# Pairing a minibinder with an amidotransferase

An exposed β-strand poses a chemical problem: its backbone can hydrogen-bond to a partner, but water serves that purpose too. A binder must match the strand while its side chains accommodate the mix of charged and nonpolar groups nearby. Here the target is the amidotransferase component of anthranilate synthase, also annotated as that of para-aminobenzoate synthase.

Target sequence: MIFVLDNYDSFTYNLVQRFGEIDNSLEIHVARNDQISLDEIAKLQPERILISPGPCTPAEAGISKKVIEQFGKTIPLLGVCLGHQCIAELFGAKVVRANRLMHGKVSSITHDEKRLFKGITNPMIATRYHSLIVPEETLPDEMELTAWTDEFGEREVMGIRHRKYPIDAVQFHPESFLTEEGTKLLENFLSL

Starting binder, 64 residues: MKKMKVSLYVRVKKKGNKKTYFIRLEIERKNGITIGYFQNSSEKDLEEVYKAIIRVIKRKKKEL

Folding the sequences together gives this model.
């Protein structure tokens, strides 16, 4: 069973649909970030946790950081877009305004070819929908850079991983039709 | 009152004389939506798929 914490994302069903396409026997539970308690999540006994995209900042993402903190040490967890930013901030990185608004645009993403990125074309093409970024220089030692883009003359963080815990995150949207091999990335997540 | 909304979404794909039913079960409760996926391997198995769906719905109802 996969638990999806929905940060009021307009496209949460795209993630659910992608998971259903990977495995037609999955059970998925979706709850909004203010609709479910940590104890209720624990009772679901999730095998995988996803922190969805969403509007606003990590401070306005309900229980997202608490879910990452309580479950991310033992349960494989993926943060997407806002979820990536929640992970970064929880572990001590900064989340700041981007120099450019990314609104449904595609980028060429270089990655480390490991875990989420195993067997994925490098660079990969991915859709971005964000106005906030995690500056690379603010990443704590316990977080590892796993994906980036440098299309605008400066390297931007597109993925991170905890060096110890089963926590992975991407700034881009693997659930988008325009993200090539996004379904493979999600399949790799289900295999962790 | 128990607040449980159940929805079934069915899509049928034909390949020659074979039909595959792709079924999405949604069970909405106060703490979120449980989503399950089901498909038949043959047309003869469809009744067993629906029985499995009913068992899931009954299990979730008892949790209320």

Every structure, and every judgment of what a replacement does, comes from computation rather than measurement.

In the starting design, which is the first running best, the binder's third strand pairs through Ile33 and Ile35 with the backbone of target Val30 and Ile28. Arg59 and Lys60, on the binder's helix, form salt bridges with target Glu27. All replacements are made in the binder.

## The third strand and its surroundings

Trial 1. What does proline in place of Tyr37, in the third strand, do?

Prediction: It is expected to hurt. Tyrosine hydrogen-bonds to the backbone of target Val16 and rests against target Gly20 and Asn24, whereas the variant cannot be placed with confidence. Proline lacks that reach and hydroxyl, which may matter in this sequence context.

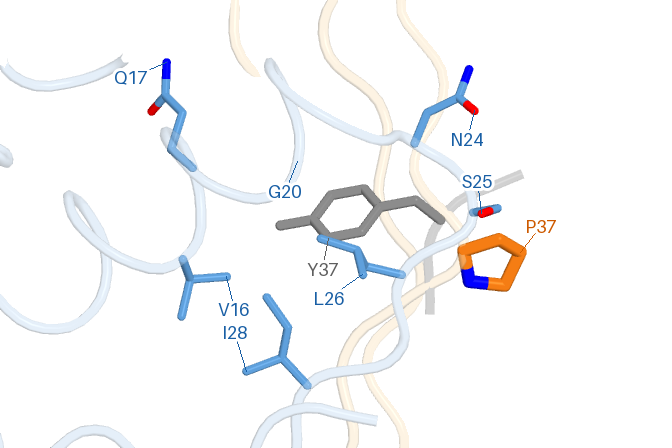
Proline in place of Tyr37 near target Val16, Gly20 and Asn24, with the old side chain gray, the new one orange and target residues blue. Each close-up shows one of several predicted models, with close polar atoms joined by dashes; the description keeps to bonds found in a majority of the models.

Trial 2. How does isoleucine in place of loop residue Ser41 fare?

Prediction: The variant is predicted to bind more weakly. Serine has no lasting contact with the target, so no lost interaction explains why the binder's position becomes uncertain.

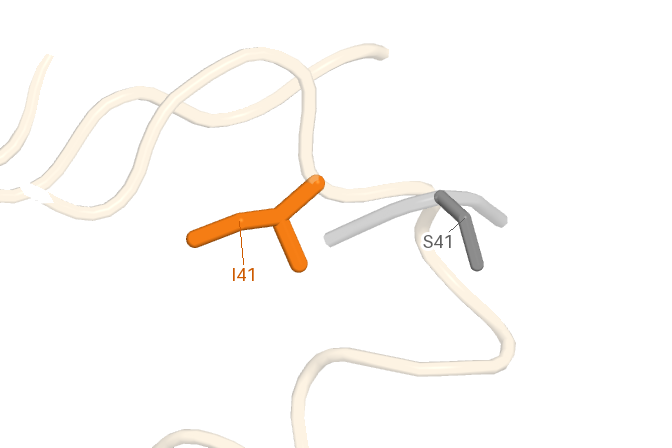
Isoleucine in place of Ser41, overlaid on the earlier pose, with no target residue close enough to draw.

Trial 3. What follows from leucine in place of Glu26, asparagine in place of Ile35 and phenylalanine in place of Tyr37?

Prediction: Binding is expected to be far weaker, and no reliable arrangement emerges. Binder Glu26, in the second strand, has no regular target partner. Asparagine puts a polar amide where isoleucine meets target Val16, and phenylalanine lacks tyrosine's hydroxyl. Either could contribute, but the effects cannot be separated.

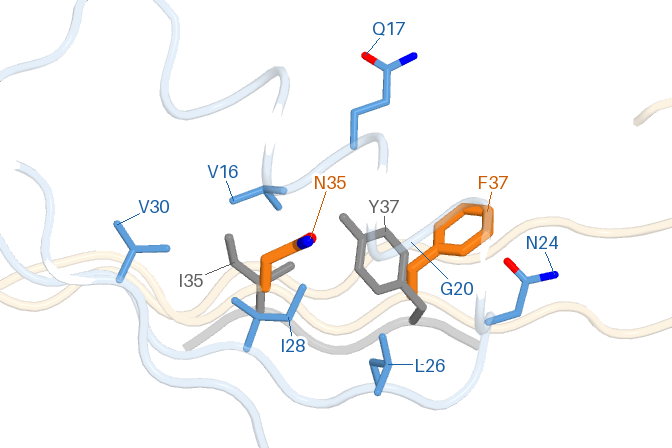
Asparagine in place of Ile35 and phenylalanine in place of Tyr37, overlaid on the earlier pose near target Val16, Gly20 and Ile28.

Trial 4. What about leucine in place of Gly36, in the third strand?

Prediction: This is expected to help greatly, and it becomes the running best. Glycine only grazes target Leu26, while leucine lies against target Glu27. It probably covers the nonpolar stem of that glutamate and steadies the binder's strand. The gain comes even though binder Tyr37 and Gln39 lose their hold on target Asn24.

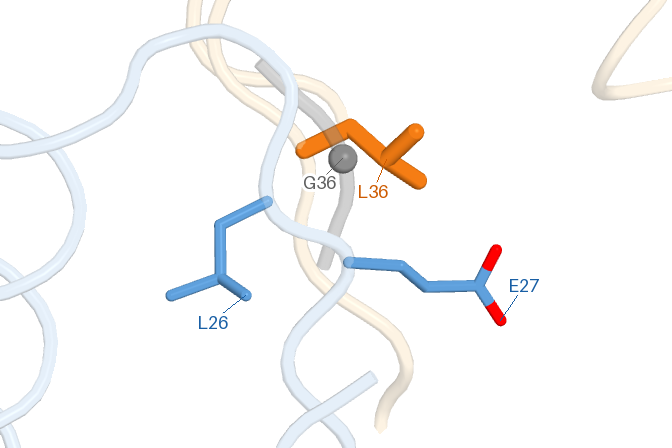
Leucine in place of Gly36, beside target Leu26 and Glu27.

## The turn and the helix

Trial 5. What happens with phenylalanine in place of Asn31, histidine in place of Arg59 and tyrosine in place of Lys60?

Prediction: Much weaker binding is predicted, with no dependable placement. In the turn before the third strand, asparagine hydrogen-bonds to target Glu40 and, through backbone, to target His29. The two helix residues form salt bridges with target Glu27. Removing a polar side chain and both positive charges plausibly costs these side-chain interactions, though no single replacement can be blamed.

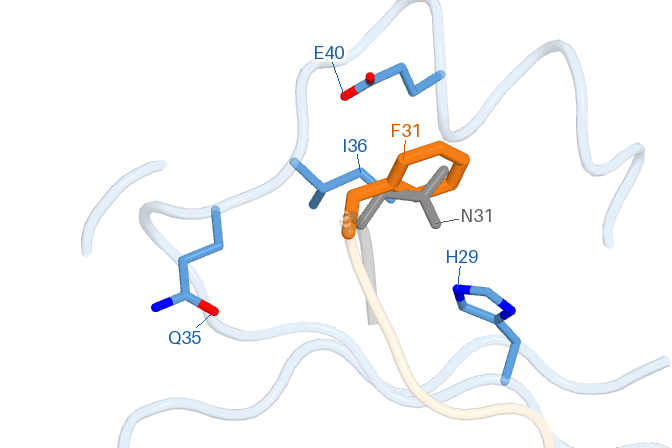
Phenylalanine in place of Asn31, near target His29, Ile36 and Glu40.

Trial 6. Does arginine in place of Lys30, in the same turn, change anything?

Prediction: It is expected to make little difference, so lysine stays. Both make a backbone hydrogen bond to target Gln35. Arginine adds a salt bridge with target Glu40, but competition from water may leave that bridge worth little.

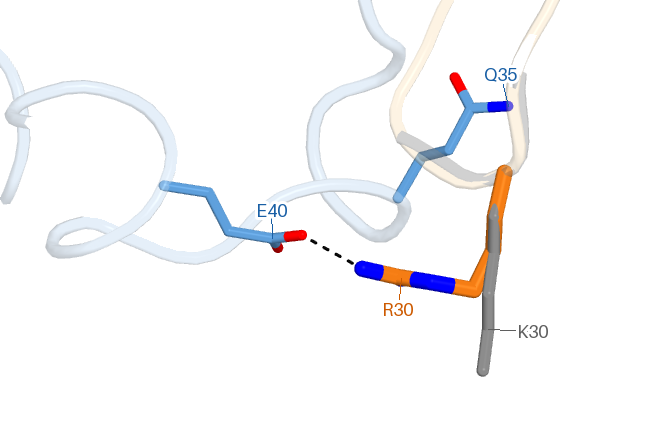
Arginine in place of Lys30, with target Gln35 and Glu40.

Trial 7. What is the effect of alanine in place of Gly32?

Prediction: It is expected to hurt badly. Glycine sits in the turn, just brushing target His29, Val30, Ala31 and Gln35, and with alanine the complex becomes uncertain. The turn may need a backbone conformation that favors glycine, or may lack room for a side chain.

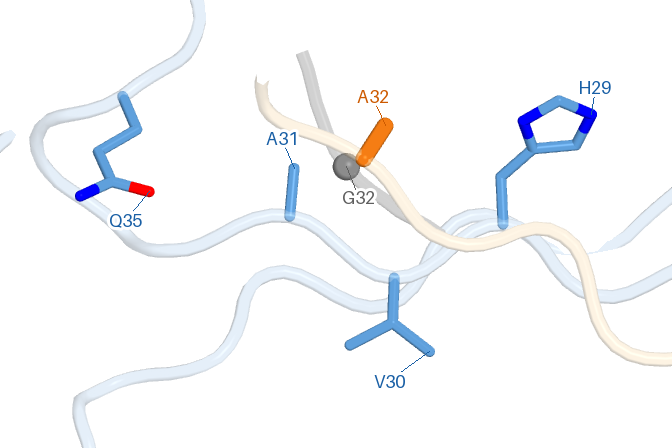
Alanine in place of Gly32, near target His29, Val30, Ala31 and Gln35.

Trial 8. How does arginine in place of Ala52, on the helix, compare?

Prediction: The design is predicted to bind more tightly and becomes the running best. Neither residue contacts the target consistently. Binder Tyr37 trades its packing against target Val16 for target Asn24, but the contacts do not clearly explain the gain.

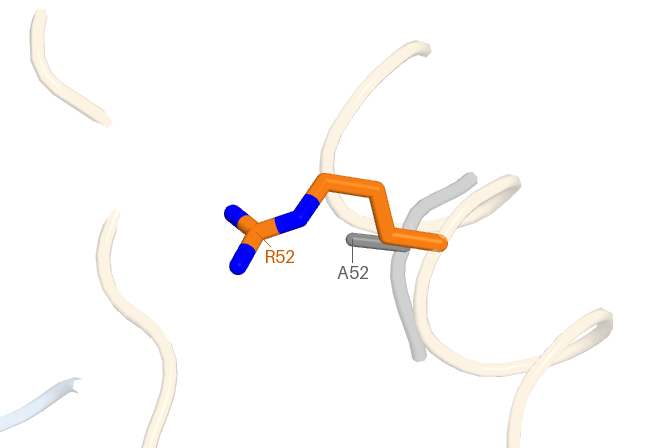
Arginine in place of Ala52, with no target residue close enough to draw.

## Side chains along the paired strand

Trial 9. What results from proline in place of Gly32, valine in place of Ile35 and asparagine in place of Leu36?

Prediction: Together they are expected to hurt severely, leaving the docking unresolved. Proline constrains the turn, valine shortens the side chain that meets target Tyr13 and Val16, and asparagine makes the contact with target Glu27 polar. Given trial 7, losing glycine might be enough, but this trial cannot establish that.

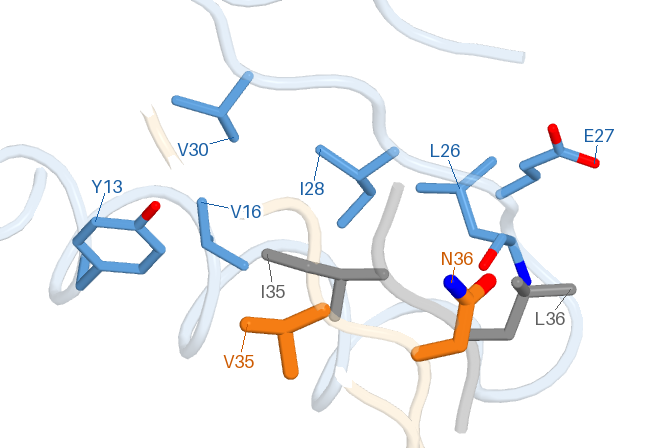
Valine in place of Ile35 and asparagine in place of Leu36, overlaid on the earlier pose near target Tyr13, Val16 and Glu27.

Trial 10. What does glutamine in place of Leu36 do?

Prediction: The variant is predicted to bind far more weakly. Leucine's packing against target Glu27 gives way to an uncertain complex. Glutamine is similar in size, so together with trial 4 this suggests that the position rewards nonpolar bulk, even beside a charged residue.

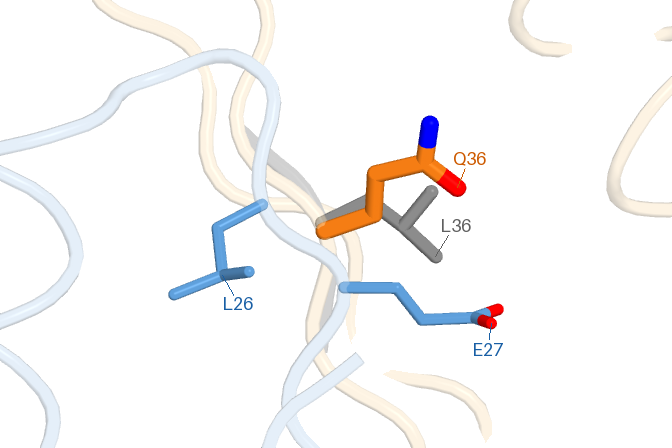
Glutamine in place of Leu36, beside target Leu26 and Glu27.

Trial 11. What comes of tryptophan in place of Ile35, alanine in place of Tyr37 and valine in place of Gln39?

Prediction: The combination is expected to hurt. Tryptophan keeps the strand pairing and the contacts with target Tyr13 and Val16, but alanine only skims the surface tyrosine covered. Valine, in the following loop, meets target Gly20 and Glu21 and makes a backbone hydrogen bond to target Asn24. Binder Leu36 and Arg52 also reach target Ser25.

Meanwhile, binder Asn31 loses its hydrogen bond to target Glu40, and binder Thr34 its packing against target Glu27. These losses may outweigh the gains.

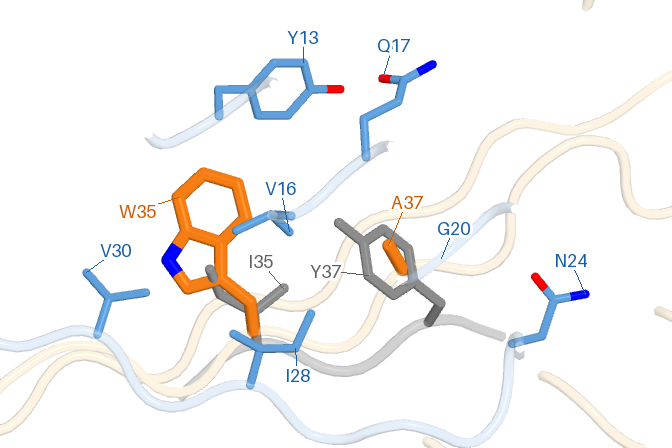
Tryptophan in place of Ile35 and alanine in place of Tyr37, near target Tyr13, Val16, Gly20 and Asn24.

Trial 12. What about proline in place of Tyr37, serine in place of Gln39 and isoleucine in place of Ser41?

Prediction: Tighter binding is predicted, and all three pass into the running best. Proline nestles against target Val16, Gly20 and Ile28, where tyrosine met target Gly20 and Asn24. Glutamine hardly reached target Asn24, whereas serine makes a backbone hydrogen bond to it and touches target Glu21. Isoleucine only brushes target Asn24. Binder Arg52 now hydrogen-bonds to the backbone of target Asn24 and Ser25.

The proline and isoleucine were each expected to hurt alone in the starting design. Here they accompany binder Leu36, Ser39 and Arg52, so context appears to matter. Smaller side chains at binder positions 37 and 39 may allow a closer approach, but no single replacement earns the credit.

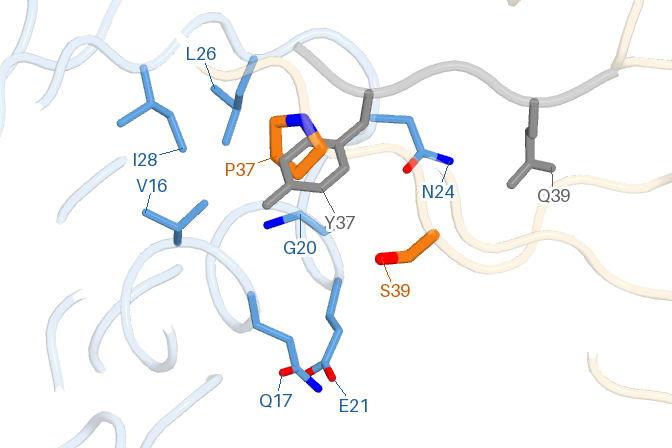
Proline in place of Tyr37 and serine in place of Gln39, near target Val16, Gly20, Glu21, Asn24 and Ile28.

## The flanks of the site

Trial 13. Does phenylalanine in place of Tyr50, on the helix, matter?

Prediction: Expected binding is essentially unchanged, and tyrosine stays. Neither ring engages the target steadily, so the hydroxyl seems dispensable.

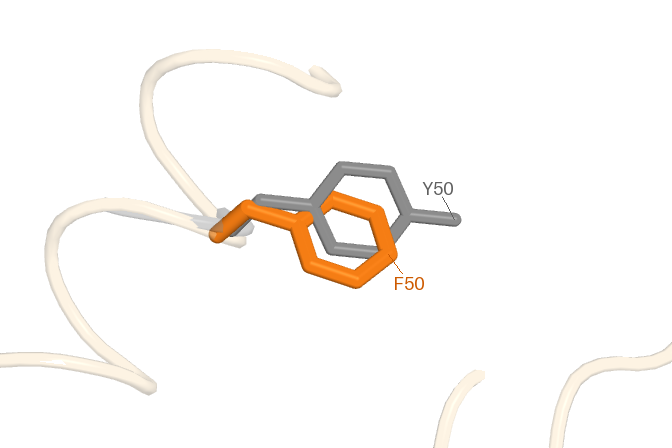
Phenylalanine in place of Tyr50, with no target residue close enough to draw.

Trial 14. How does asparagine in place of Lys30 fare?

Prediction: It is expected neither to help nor to hurt, and is not kept. The backbone hydrogen bond to target Gln35 persists. As with arginine, the side chain appears secondary.

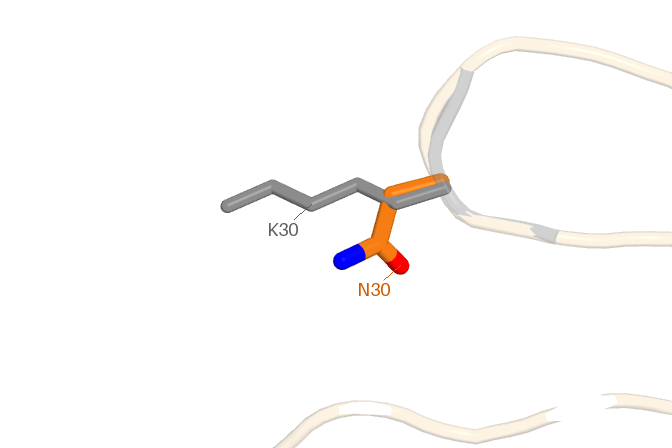
Asparagine in place of Lys30, with no target residue close enough to draw.

Trial 15. What follows from lysine in place of Ile33, in the third strand?

Prediction: The variant is predicted to bind about as tightly, so isoleucine remains. Backbone pairing with target Val30 survives. Lysine gains a hydrogen bond to target Tyr13 while binder Arg24 loses its hydrogen bond and packing there, which may be an even trade.

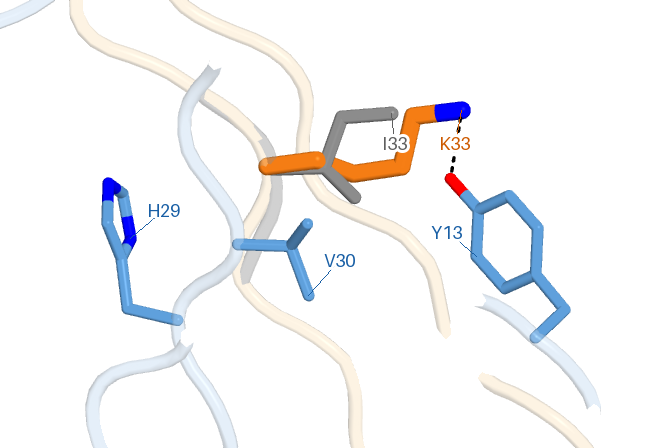
Lysine in place of Ile33, near target Tyr13, His29 and Val30.

## What this target wants

The best design overall comes from trial 12 and carries the new Leu36, Pro37, Ser39, Ile41 and Arg52. It is predicted to bind far more tightly than the start, with a confidently modelled interface.

Final binder: MKKMKVSLYVRVKKKGNKKTYFIRLEIERKNGITILPFSNISEKDLEEVYKRIIRVIKRKKKEL

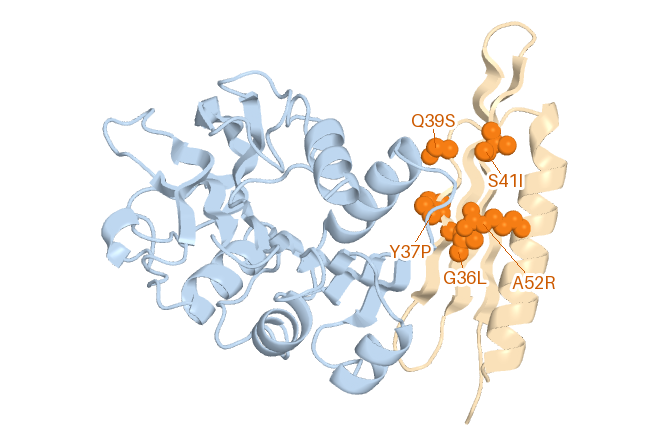
The final complex, with the target pale blue, the binder pale orange and side chains that differ from the start as orange spheres.

The predictions favor a binder strand that pairs with target Ile28 and Val30, with a nonpolar side chain at binder position 35 against target Val16 and leucine at 36 against target Glu27. They favor glycine at binder position 32 and, as a set, Pro37, Ser39 and Ile41 in a binder whose Arg52 can reach the backbone of target Asn24 and Ser25.

Binder Asn31, facing target Glu40, and the positive charges at binder positions 59 and 60, facing target Glu27, look worth keeping, although they are only tested together. Binder positions 30, 33 and 50 tolerate the alternatives tried.

The predictions argue against a polar amide at binder position 36, a side chain at 32, and introducing Pro37 or Ile41 alone into the starting sequence.